Nanobody design against an Akkermansia lipocalin-like protein

The chemical problem at this site is to cover exposed hydrophobic side chains without burying their polar neighbors unpartnered. The target is a lipocalin-like domain-containing protein from Akkermansia, possibly shown as a single domain, and the site spans β-strands and loops that mix both kinds of residue. All structures and binding changes here come from a computational model's assessment of predicted interfaces, and none is measured.

Target sequence: MKFSLFLPALFLLAASCSMQPTPARLSGSWIQPVPGQPGHVQGMQLLPDGRAVSINMHTLLYQGWQLDGSRLILTGKSMGNGNSSLFTATSTIDSLSRNTLILNTDGTREIYTRMTDADGR

Starting nanobody (VHH): EVQLQASGGGLVQAGGSLRLSCAASRSIYSFDMMGWYRQAPGKQRELVASIFFRGITAYPDSVKGRFAISRDNAENTVYLQMNSLKPEDTAVYYCNTETFNGDEFWGQGTQVTVSS

Here is the predicted structure of the unmutated complex.
């Protein structure tokens, strides 16, 4: 006879505020630090008209973006050693807040922070 | 300075498989991209697989569907799984990386020989 104590586990998942993704909410510049290189960032600028621009990257050159439900679809050109090809990359938006974007691409999570105008001045 | 060590080459029959490894001296997330290239005698070096910072992969048509690049962050290693090997896949295989600064580093080659 096995008697298990079930802890009452009404954990409210703190659904920490993840906004519904919309193009307006995703528009902007999103950066993350480069590991092992203090002071260096890379990322993407998502423009309201569907254009995308790489920030401090030279092998993955974004050209466009679109939103499909909770999926962010990026297009562009990949370059390496003088070779280039067109790519399409799809990420799931795991979280979106005013200043944080978390993308999941094939199990790899990337945490981006919105670049403010103060960073640009 | 980045050091890359490629390994896993060998002799294999046509239709067989090999897995190449490329161990890096730094976290692979510090790289903008990692790639595998090959060079057969008398031929130009050609790209056969790339993996970019965000996990995006790219392959030329000659190997698409047969080769798969992957990475293991805990081991600081990138892999090339080569399936359905053909005699024309015989080459020296090199791994390389580019940092976000645009610096390029190459490993020593590992020989892959596919016999009919």
């Amino acid at each position: 006879m096995k008697f298990s104590l079930f802890l009452p586990a009404l954990f409210l998942l703190a659904a920490s505020c993840s906004m519904q993704p919309t193009p307006a909410r995703l528009s902007g510049s999103w950066i993350q630090p480069v590991p092992g290189q203090p002071g260096h960032v890379q990322g993407m600028q998502l423009l309201p008209d569907g254009r995308a621009v790489s920030i401090n990257m030279h092998t993955l050159l974004y050209q466009g973006w679109q939103l499909d439900g909770s999926r962010l679809i990026l297009t562009g050109k990949s370059m390496g050693n003088g070779n280039s090809s067109l790519f399409t990359a799809t990420s799931t938006i795991d979280s979106l807040s005013r200043n944080t974007l978390i993308l999941n691409t094939d199990g790899t999570r990337e945490i981006y922070t919105r670049m403010t105008d103060a960073d640009g001045r | 300075e980045v050091q890359l060590q490629a390994s896993g080459g060998g002799l294999v029959q046509a239709g067989g498989s090999l897995r190449l490894s490329c161990a890096a001296s730094r976290s692979i997330y510090s790289f903008d991209m990692m790639g595998w290239y090959r060079q057969a005698p008398g031929k130009q070096r050609e790209l056969v697989a790339s993996i970019f910072f965000r996990g995006i992969t790219a392959y030329p048509d000659s190997v698409k569907g047969r080769f798969a690049i992957s990475r293991d962050n805990a081991e600081n290693t990138v892999y090339l799984q080569m399936n359905s090997l053909k005699p024309e896949d015989t080459a020296v295989y090199y791994c390389n990386t580019e940092t976000f600064n645009g610096d390029e580093f190459w490993g020593q080659g590992t020989q892959v020989t596919v016999s009919s």

Numbering is sequential along each chain. Mutations are always in the binder, and each variant is made from and compared with the parent, the best design so far.

1. With M33H and F52L in place, the binder is predicted to bind worse. In the parent, M33 of CDR1 rests on target T59, and F52 of CDR2 covers target T59, L60 and S78. The variant has no reliable pose. Leucine may cover that patch less well than a flat ring, but either mutation could be responsible.

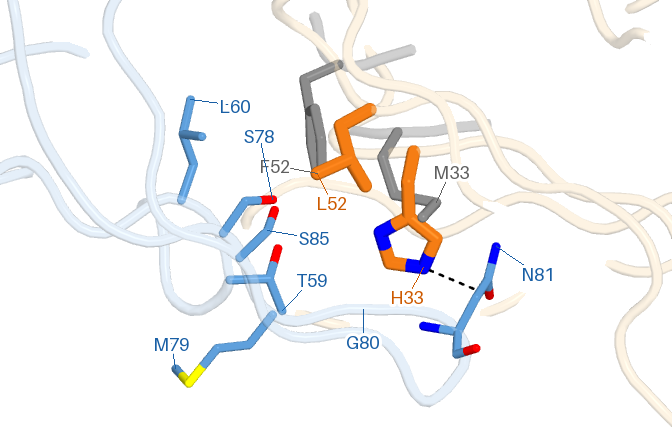
F52L and M33H near target T59, L60 and S78, with old side chains gray, new ones orange and target residues blue. Dashes in these pictures mark polar contacts in a single prediction; the text goes by what most predictions agree on, which may be fewer bonds.

2. The R54H variant's predicted affinity sinks below the parent's. R54, in CDR2, forms a salt bridge with target E110 and hydrogen-bonds to target S91 and T105. Histidine is shorter and mostly neutral, so it probably cannot reproduce this network, and the model finds no convincing placement.

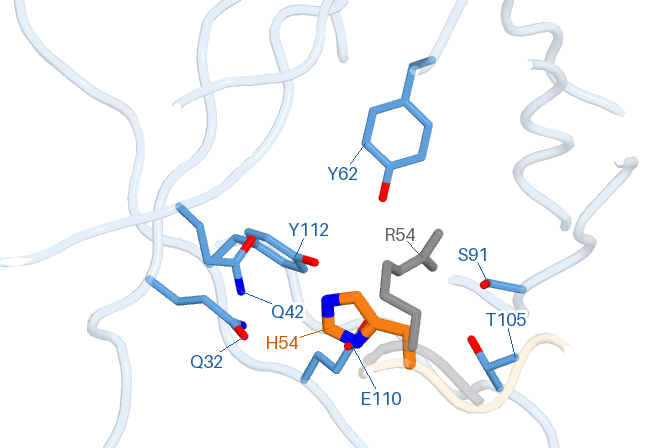
R54H laid onto the parent's pose, near target S91, T105 and E110.

3. The model suggests that Y29S and E98V leave affinity about where it was. In CDR1, position 29 trades packing against target T108 for a faint touch on target P35. In CDR3, valine settles against target T59, which glutamate only grazed. The changes may offset each other, or neither may matter much. The parent stays.

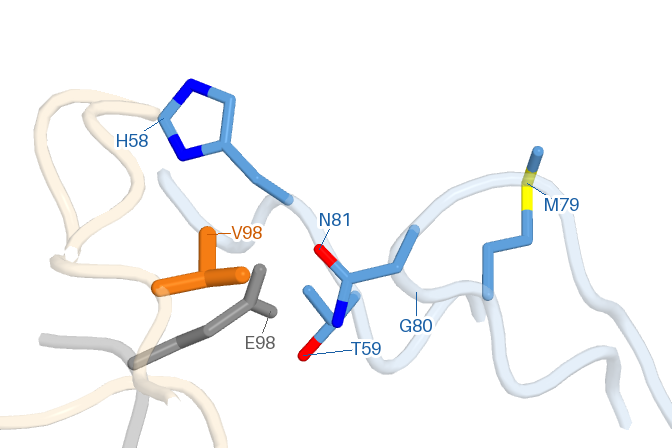
E98V beside target H58 and T59.

4. Owing to I56V, N96P and F100L, the modelled complex weakens and its pose becomes uncertain. I56 of CDR2 lies against target L60, F87 and A89, and F100 of CDR3 against target V34, Q42 and M57, so both hydrophobic contacts risk shrinking. N96 has no steady contact, but proline could distort CDR3. These effects cannot be separated.

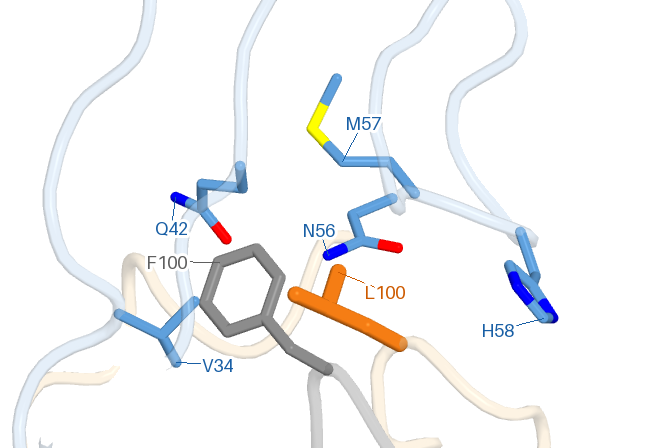
F100L among target V34, Q42 and M57.

5. With Y29R in place, the binder is predicted to bind better. Tyrosine packed against target T108, whereas arginine forms a salt bridge with target E110, and the backbone of binder D32 gains a hydrogen bond to target T59. A long cationic side chain apparently suits this acidic edge. The variant becomes the parent.

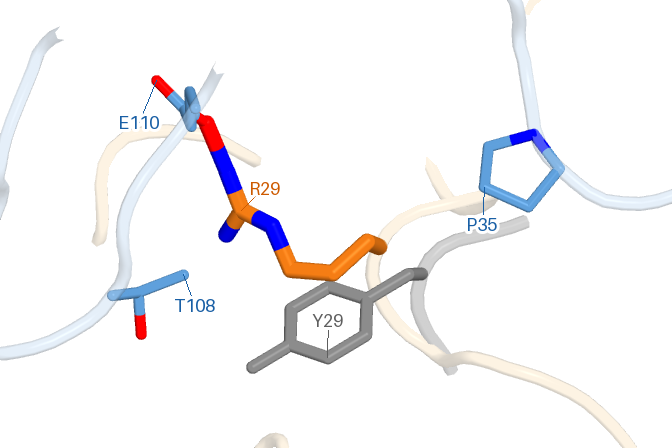
Y29R near target P35, T108 and E110.

6. The computed affinity of the S27T, F100Y variant falls below the parent's, with no dependable pose. S27 of CDR1 merely brushes target P35. F100 contacts target V34, Q42 and M57, with a backbone hydrogen bond to target H58. Tyrosine's hydroxyl may lack room or a partner there, though S27T could contribute.

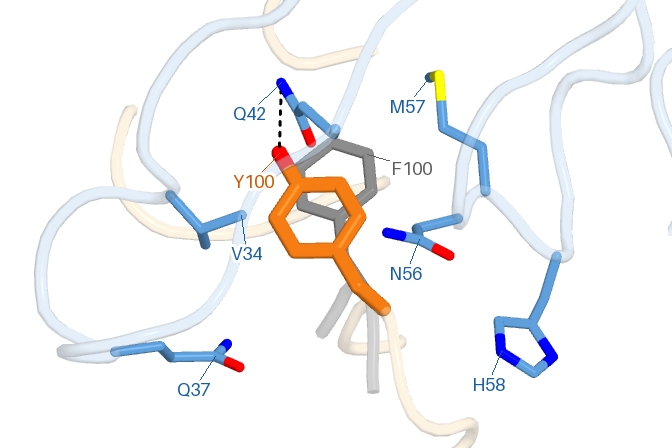
F100Y near target V34, Q42, M57 and H58.

7. The model suggests that F53V and R54G leave affinity far lower. In this parent, F53 of CDR2 covers target Q42 and M57, while R54 lies along target L60 and Y62 and hydrogen-bonds to target S91 and Y112. No credible pose emerges, perhaps because the pair strips so much contact surface from the loop.

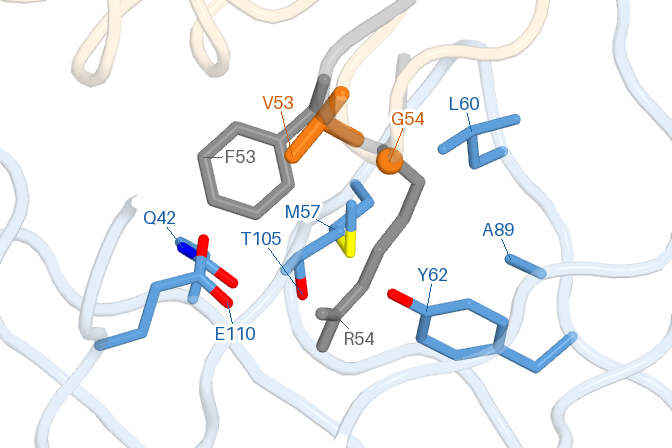
R54G and F53V laid onto the parent's pose, near target Q42, M57, L60 and Y62.

8. Owing to T99R, the predicted complex weakens. T99 in CDR3 only skims target Q37 and H58, and the variant cannot be placed reliably. Such slight contacts do not explain the loss, although arginine might crowd or reshape the loop.

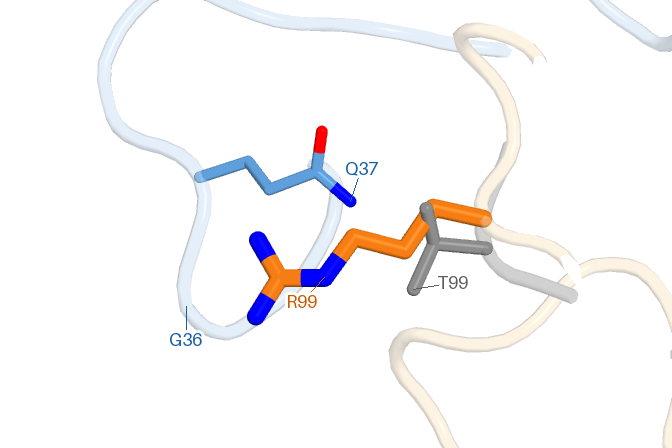
T99R beside target G36 and Q37.

9. With R29G, F53N and N101F in place, the binder is expected to bind far worse, and its pose is unresolved. Glycine cannot keep the salt bridge to target E110, and asparagine offers target Q42 and M57 less nonpolar surface than F53. N101 of CDR3 only grazed target H40 and H58. The first two mutations are likelier causes, but neither is isolated.

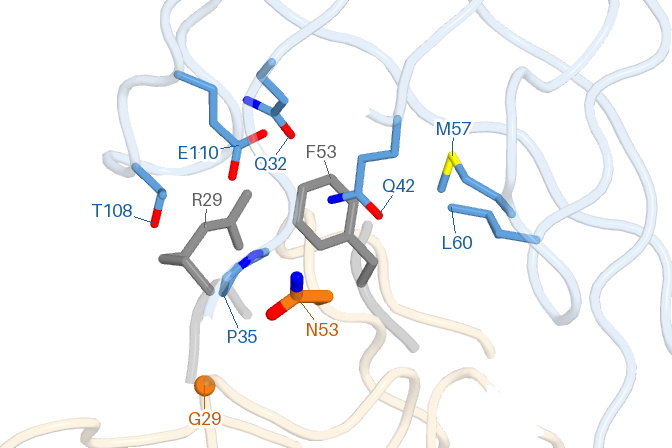
F53N and R29G near target Q42, M57 and E110.

10. The D32L, S50F variant's predicted affinity drops far below the parent's, without a trustworthy pose. D32 of CDR1 hydrogen-bonds to target T59 and to the backbone of target H58 and T59, and leucine's side chain cannot accept such bonds. Phenylalanine also adds bulk in CDR2, where S50 just reaches target N81. Either could disrupt the fit.

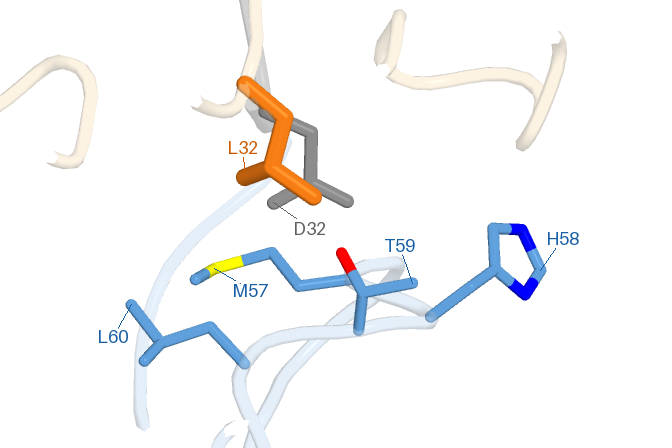
D32L beside target H58 and T59.

11. The model suggests that R26L and F52N leave affinity far lower, with no settled pose. R26 of CDR1 has only glancing contact with target G36 and Q37. Suspicion therefore falls on position 52, where asparagine would cover less of target T59, L60 and S78 than a ring does.

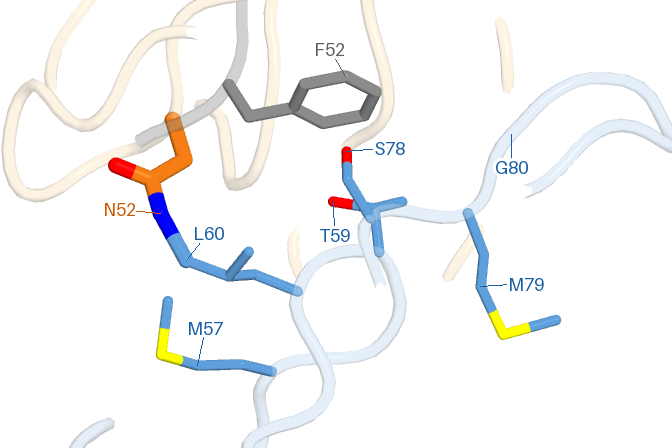
F52N near target T59, L60 and S78.

12. Owing to R29S, E98V and N101R, the computed complex weakens and its placement is unclear. E98 and N101 make only marginal contacts, but serine gives up the salt bridge to target E110. Since S29 with V98 merely matched the starting design in variant 3, losing R29 could account for the result, though N101R may contribute.

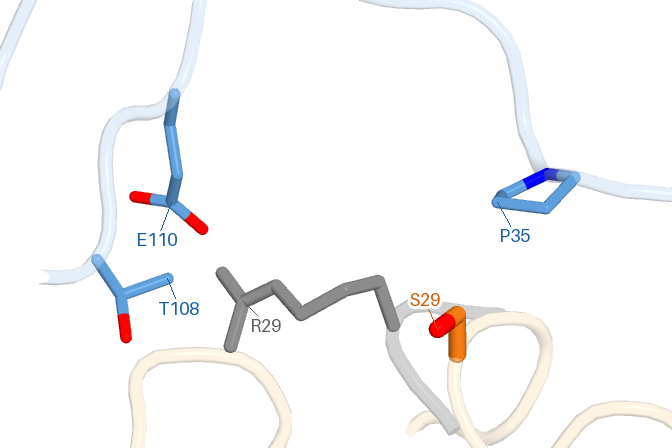
R29S near target P35, T108 and E110.

13. With F100L alone in place, the binder is predicted to bind far worse and has no reliable pose. This isolates one mutation from variant 4, on a newer parent. Leucine is hydrophobic too, so the patch at target V34, Q42 and M57 seems to need the size or flat shape of phenylalanine.

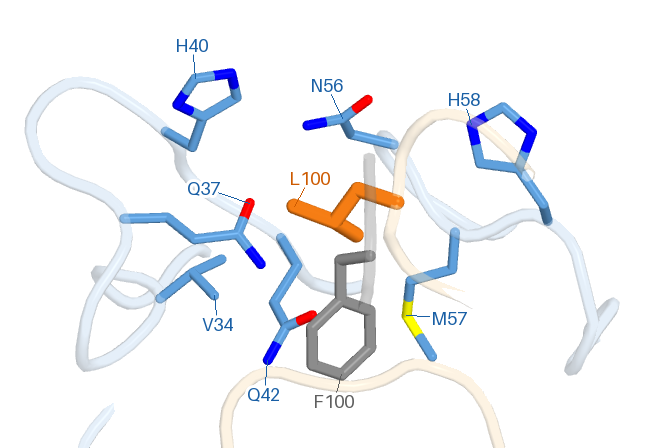
F100L near target V34, Q42, M57 and H58.

14. The modelled affinity of the D32N, E98Y, F100T variant sinks far below the parent's, and the pose is uncertain. Asparagine removes the charge facing the backbone of target H58 and T59, tyrosine enlarges a side chain that hardly meets the target, and threonine removes the ring on target V34, Q42 and M57. Given variant 13, F100T might suffice.

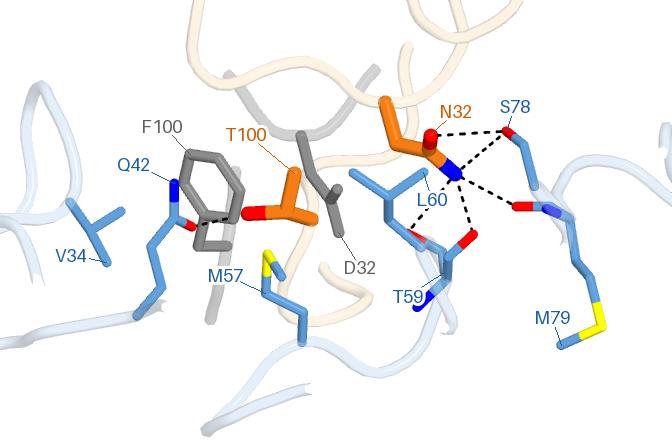
F100T and D32N near target V34, Q42, M57 and T59.

15. The model suggests that F52H and E104S leave affinity higher. H52 keeps ring packing on target T59, L60 and S78 and adds hydrogen bonds to both hydroxyl-bearing residues. In CDR3, S104 hydrogen-bonds to target N81, where glutamate had no steady contact. The pose shifts: framework Y37 bonds to the backbone of target G80, framework L47 meets target N83, and binder S50 bonds to target S78. These gains apparently outweigh losing the R29 salt bridge and some of D32's hydrogen bonds. Both mutations pass into the new parent.

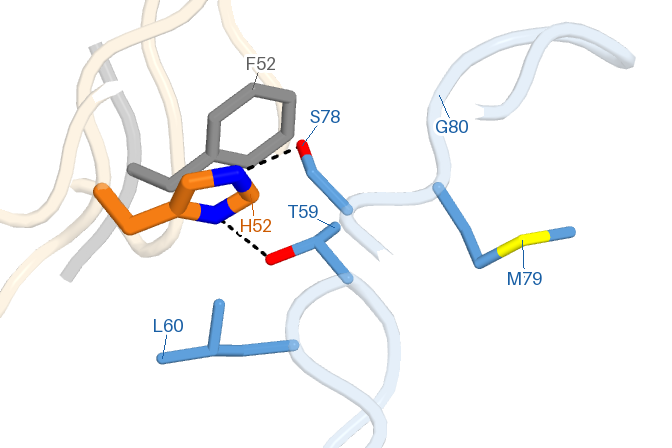
F52H against target T59, L60 and S78.

16. Owing to R54W, the predicted complex weakens greatly. Tryptophan packs widely, against target L60, Y62, L74, L103, T105 and Y112, and keeps a hydrogen bond to target Y62. It forfeits the bonds to target S91 and Y112 and the salt bridge to target E110. Binder R29 regains its salt bridge, but Y37, S50 and N96 lose hydrogen bonds to target G80, S78 and N81, respectively. The bulky ring may be accommodated at the expense of the rest of the interface.

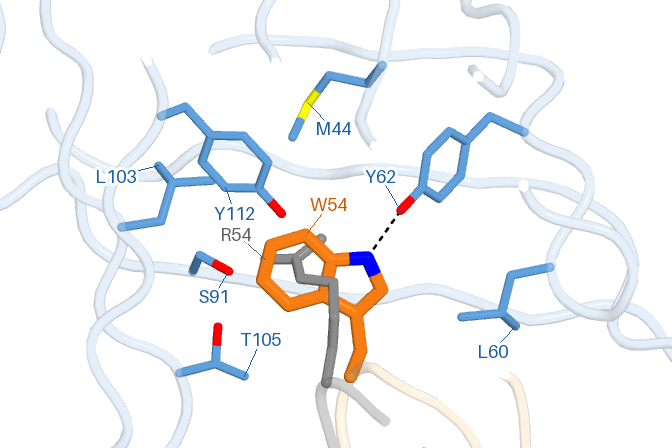
R54W among target L60, Y62, L103, T105 and Y112.

17. With H52F and N101R in place, the binder is expected to bind far worse. Phenylalanine preserves the packing but cannot hydrogen-bond to target T59 or S78, while position 101 remains peripheral. Binder D32 recovers bonds to the target backbone, yet S50, R54 and E98 lose polar contacts. This supports a role for histidine's hydrogen bonds, although N101R is not ruled out.

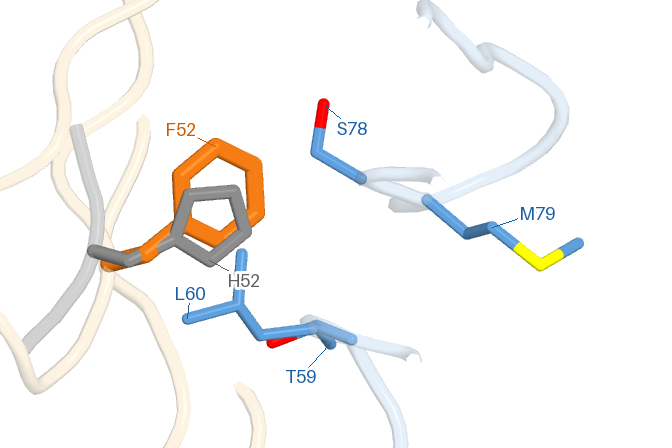
H52F against target T59, L60 and S78.

18. The M33R, R54N, N101G variant's predicted affinity rises far above the parent's. Where methionine rested on target T59, R33 also runs along target M79 and G80, hydrogen-bonding to their backbone and to target S78. N54 loses the salt bridge but keeps a hydrogen bond to target Y62 and packing on target E110, while G101 only grazes target Q37. Binder F53 now meets target E110 and framework R71 bonds to target T108, although Y37 and E98 lose bonds to the target backbone. R33 looks the likeliest source of the gain, but it is not tested alone. All three mutations carry forward.

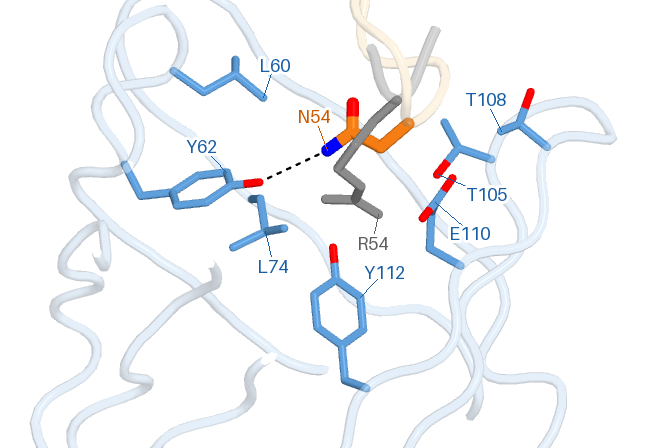
R54N near target Y62, T108 and E110.

19. The model suggests that A58R and G101N leave affinity far lower, with no dependable pose. A58 of CDR2 lightly touches target S78, S85, L86 and F87, where arginine may not fit. Restoring asparagine at 101 could instead restrict a CDR3 shape that glycine allows. The parent's sparse contacts do not settle which matters.

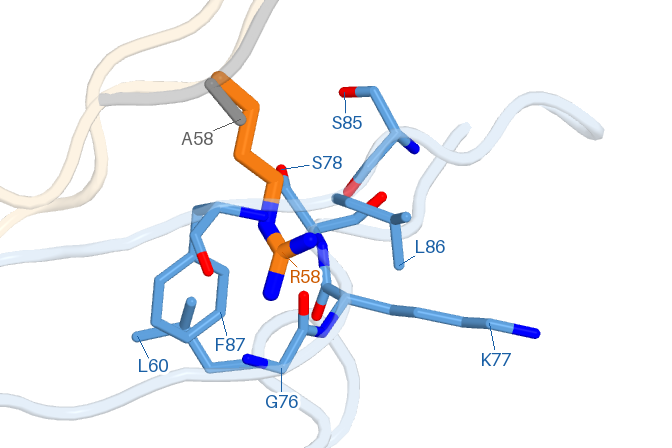
A58R laid onto the parent's pose, near target S78, S85, L86 and F87.

The best design overall is variant 18, which carries Y29R, M33R, F52H, R54N, N101G and E104S. It is predicted to bind far better than the starting nanobody, with a confidently modelled interface.

Final sequence: EVQLQASGGGLVQAGGSLRLSCAASRSIRSFDRMGWYRQAPGKQRELVASIHFNGITAYPDSVKGRFAISRDNAENTVYLQMNSLKPEDTAVYYCNTETFGGDSFWGQGTQVTVSS

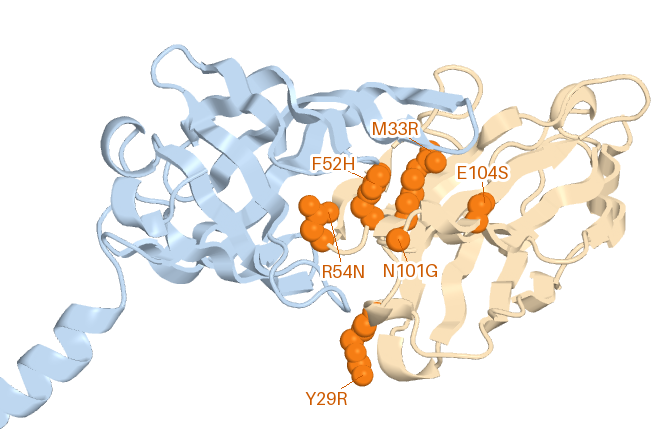
The final complex, with the target pale blue, the binder pale orange and side chains that differ from the start as orange spheres.

The predictions favor a polar center flanked by hydrophobic contacts. At the center, target T59 and the stretch from S78 to N81 suit side chains that pack and hydrogen-bond together: aspartate at binder position 32, arginine at 33 and histidine at 52. Binder S50 bonds to target S78, and Y37, N96 and S104 to target N81. On the flanks, the model favors phenylalanine at 100 against target V34, P35 and Q42, phenylalanine at 53 against target M57, and isoleucine at 56 against target L60, F87 and A89. Most of these preferences rest on combined mutations or modelled contacts, and F100 has the most direct support.

Near target Y62 and E110, position 54 works in the model with arginine or, in the final combination, asparagine, while histidine and tryptophan fare worse. A salt bridge to target E110 appears useful but dispensable: R29 helps when introduced, yet its bridge is absent from the final interface. The predictions argue against shrinking the flanking aromatics, against trading polar contacts for hydrophobic bulk, and, more tentatively, against enlarging lightly engaged binder positions such as 50, 58, 99 and 101.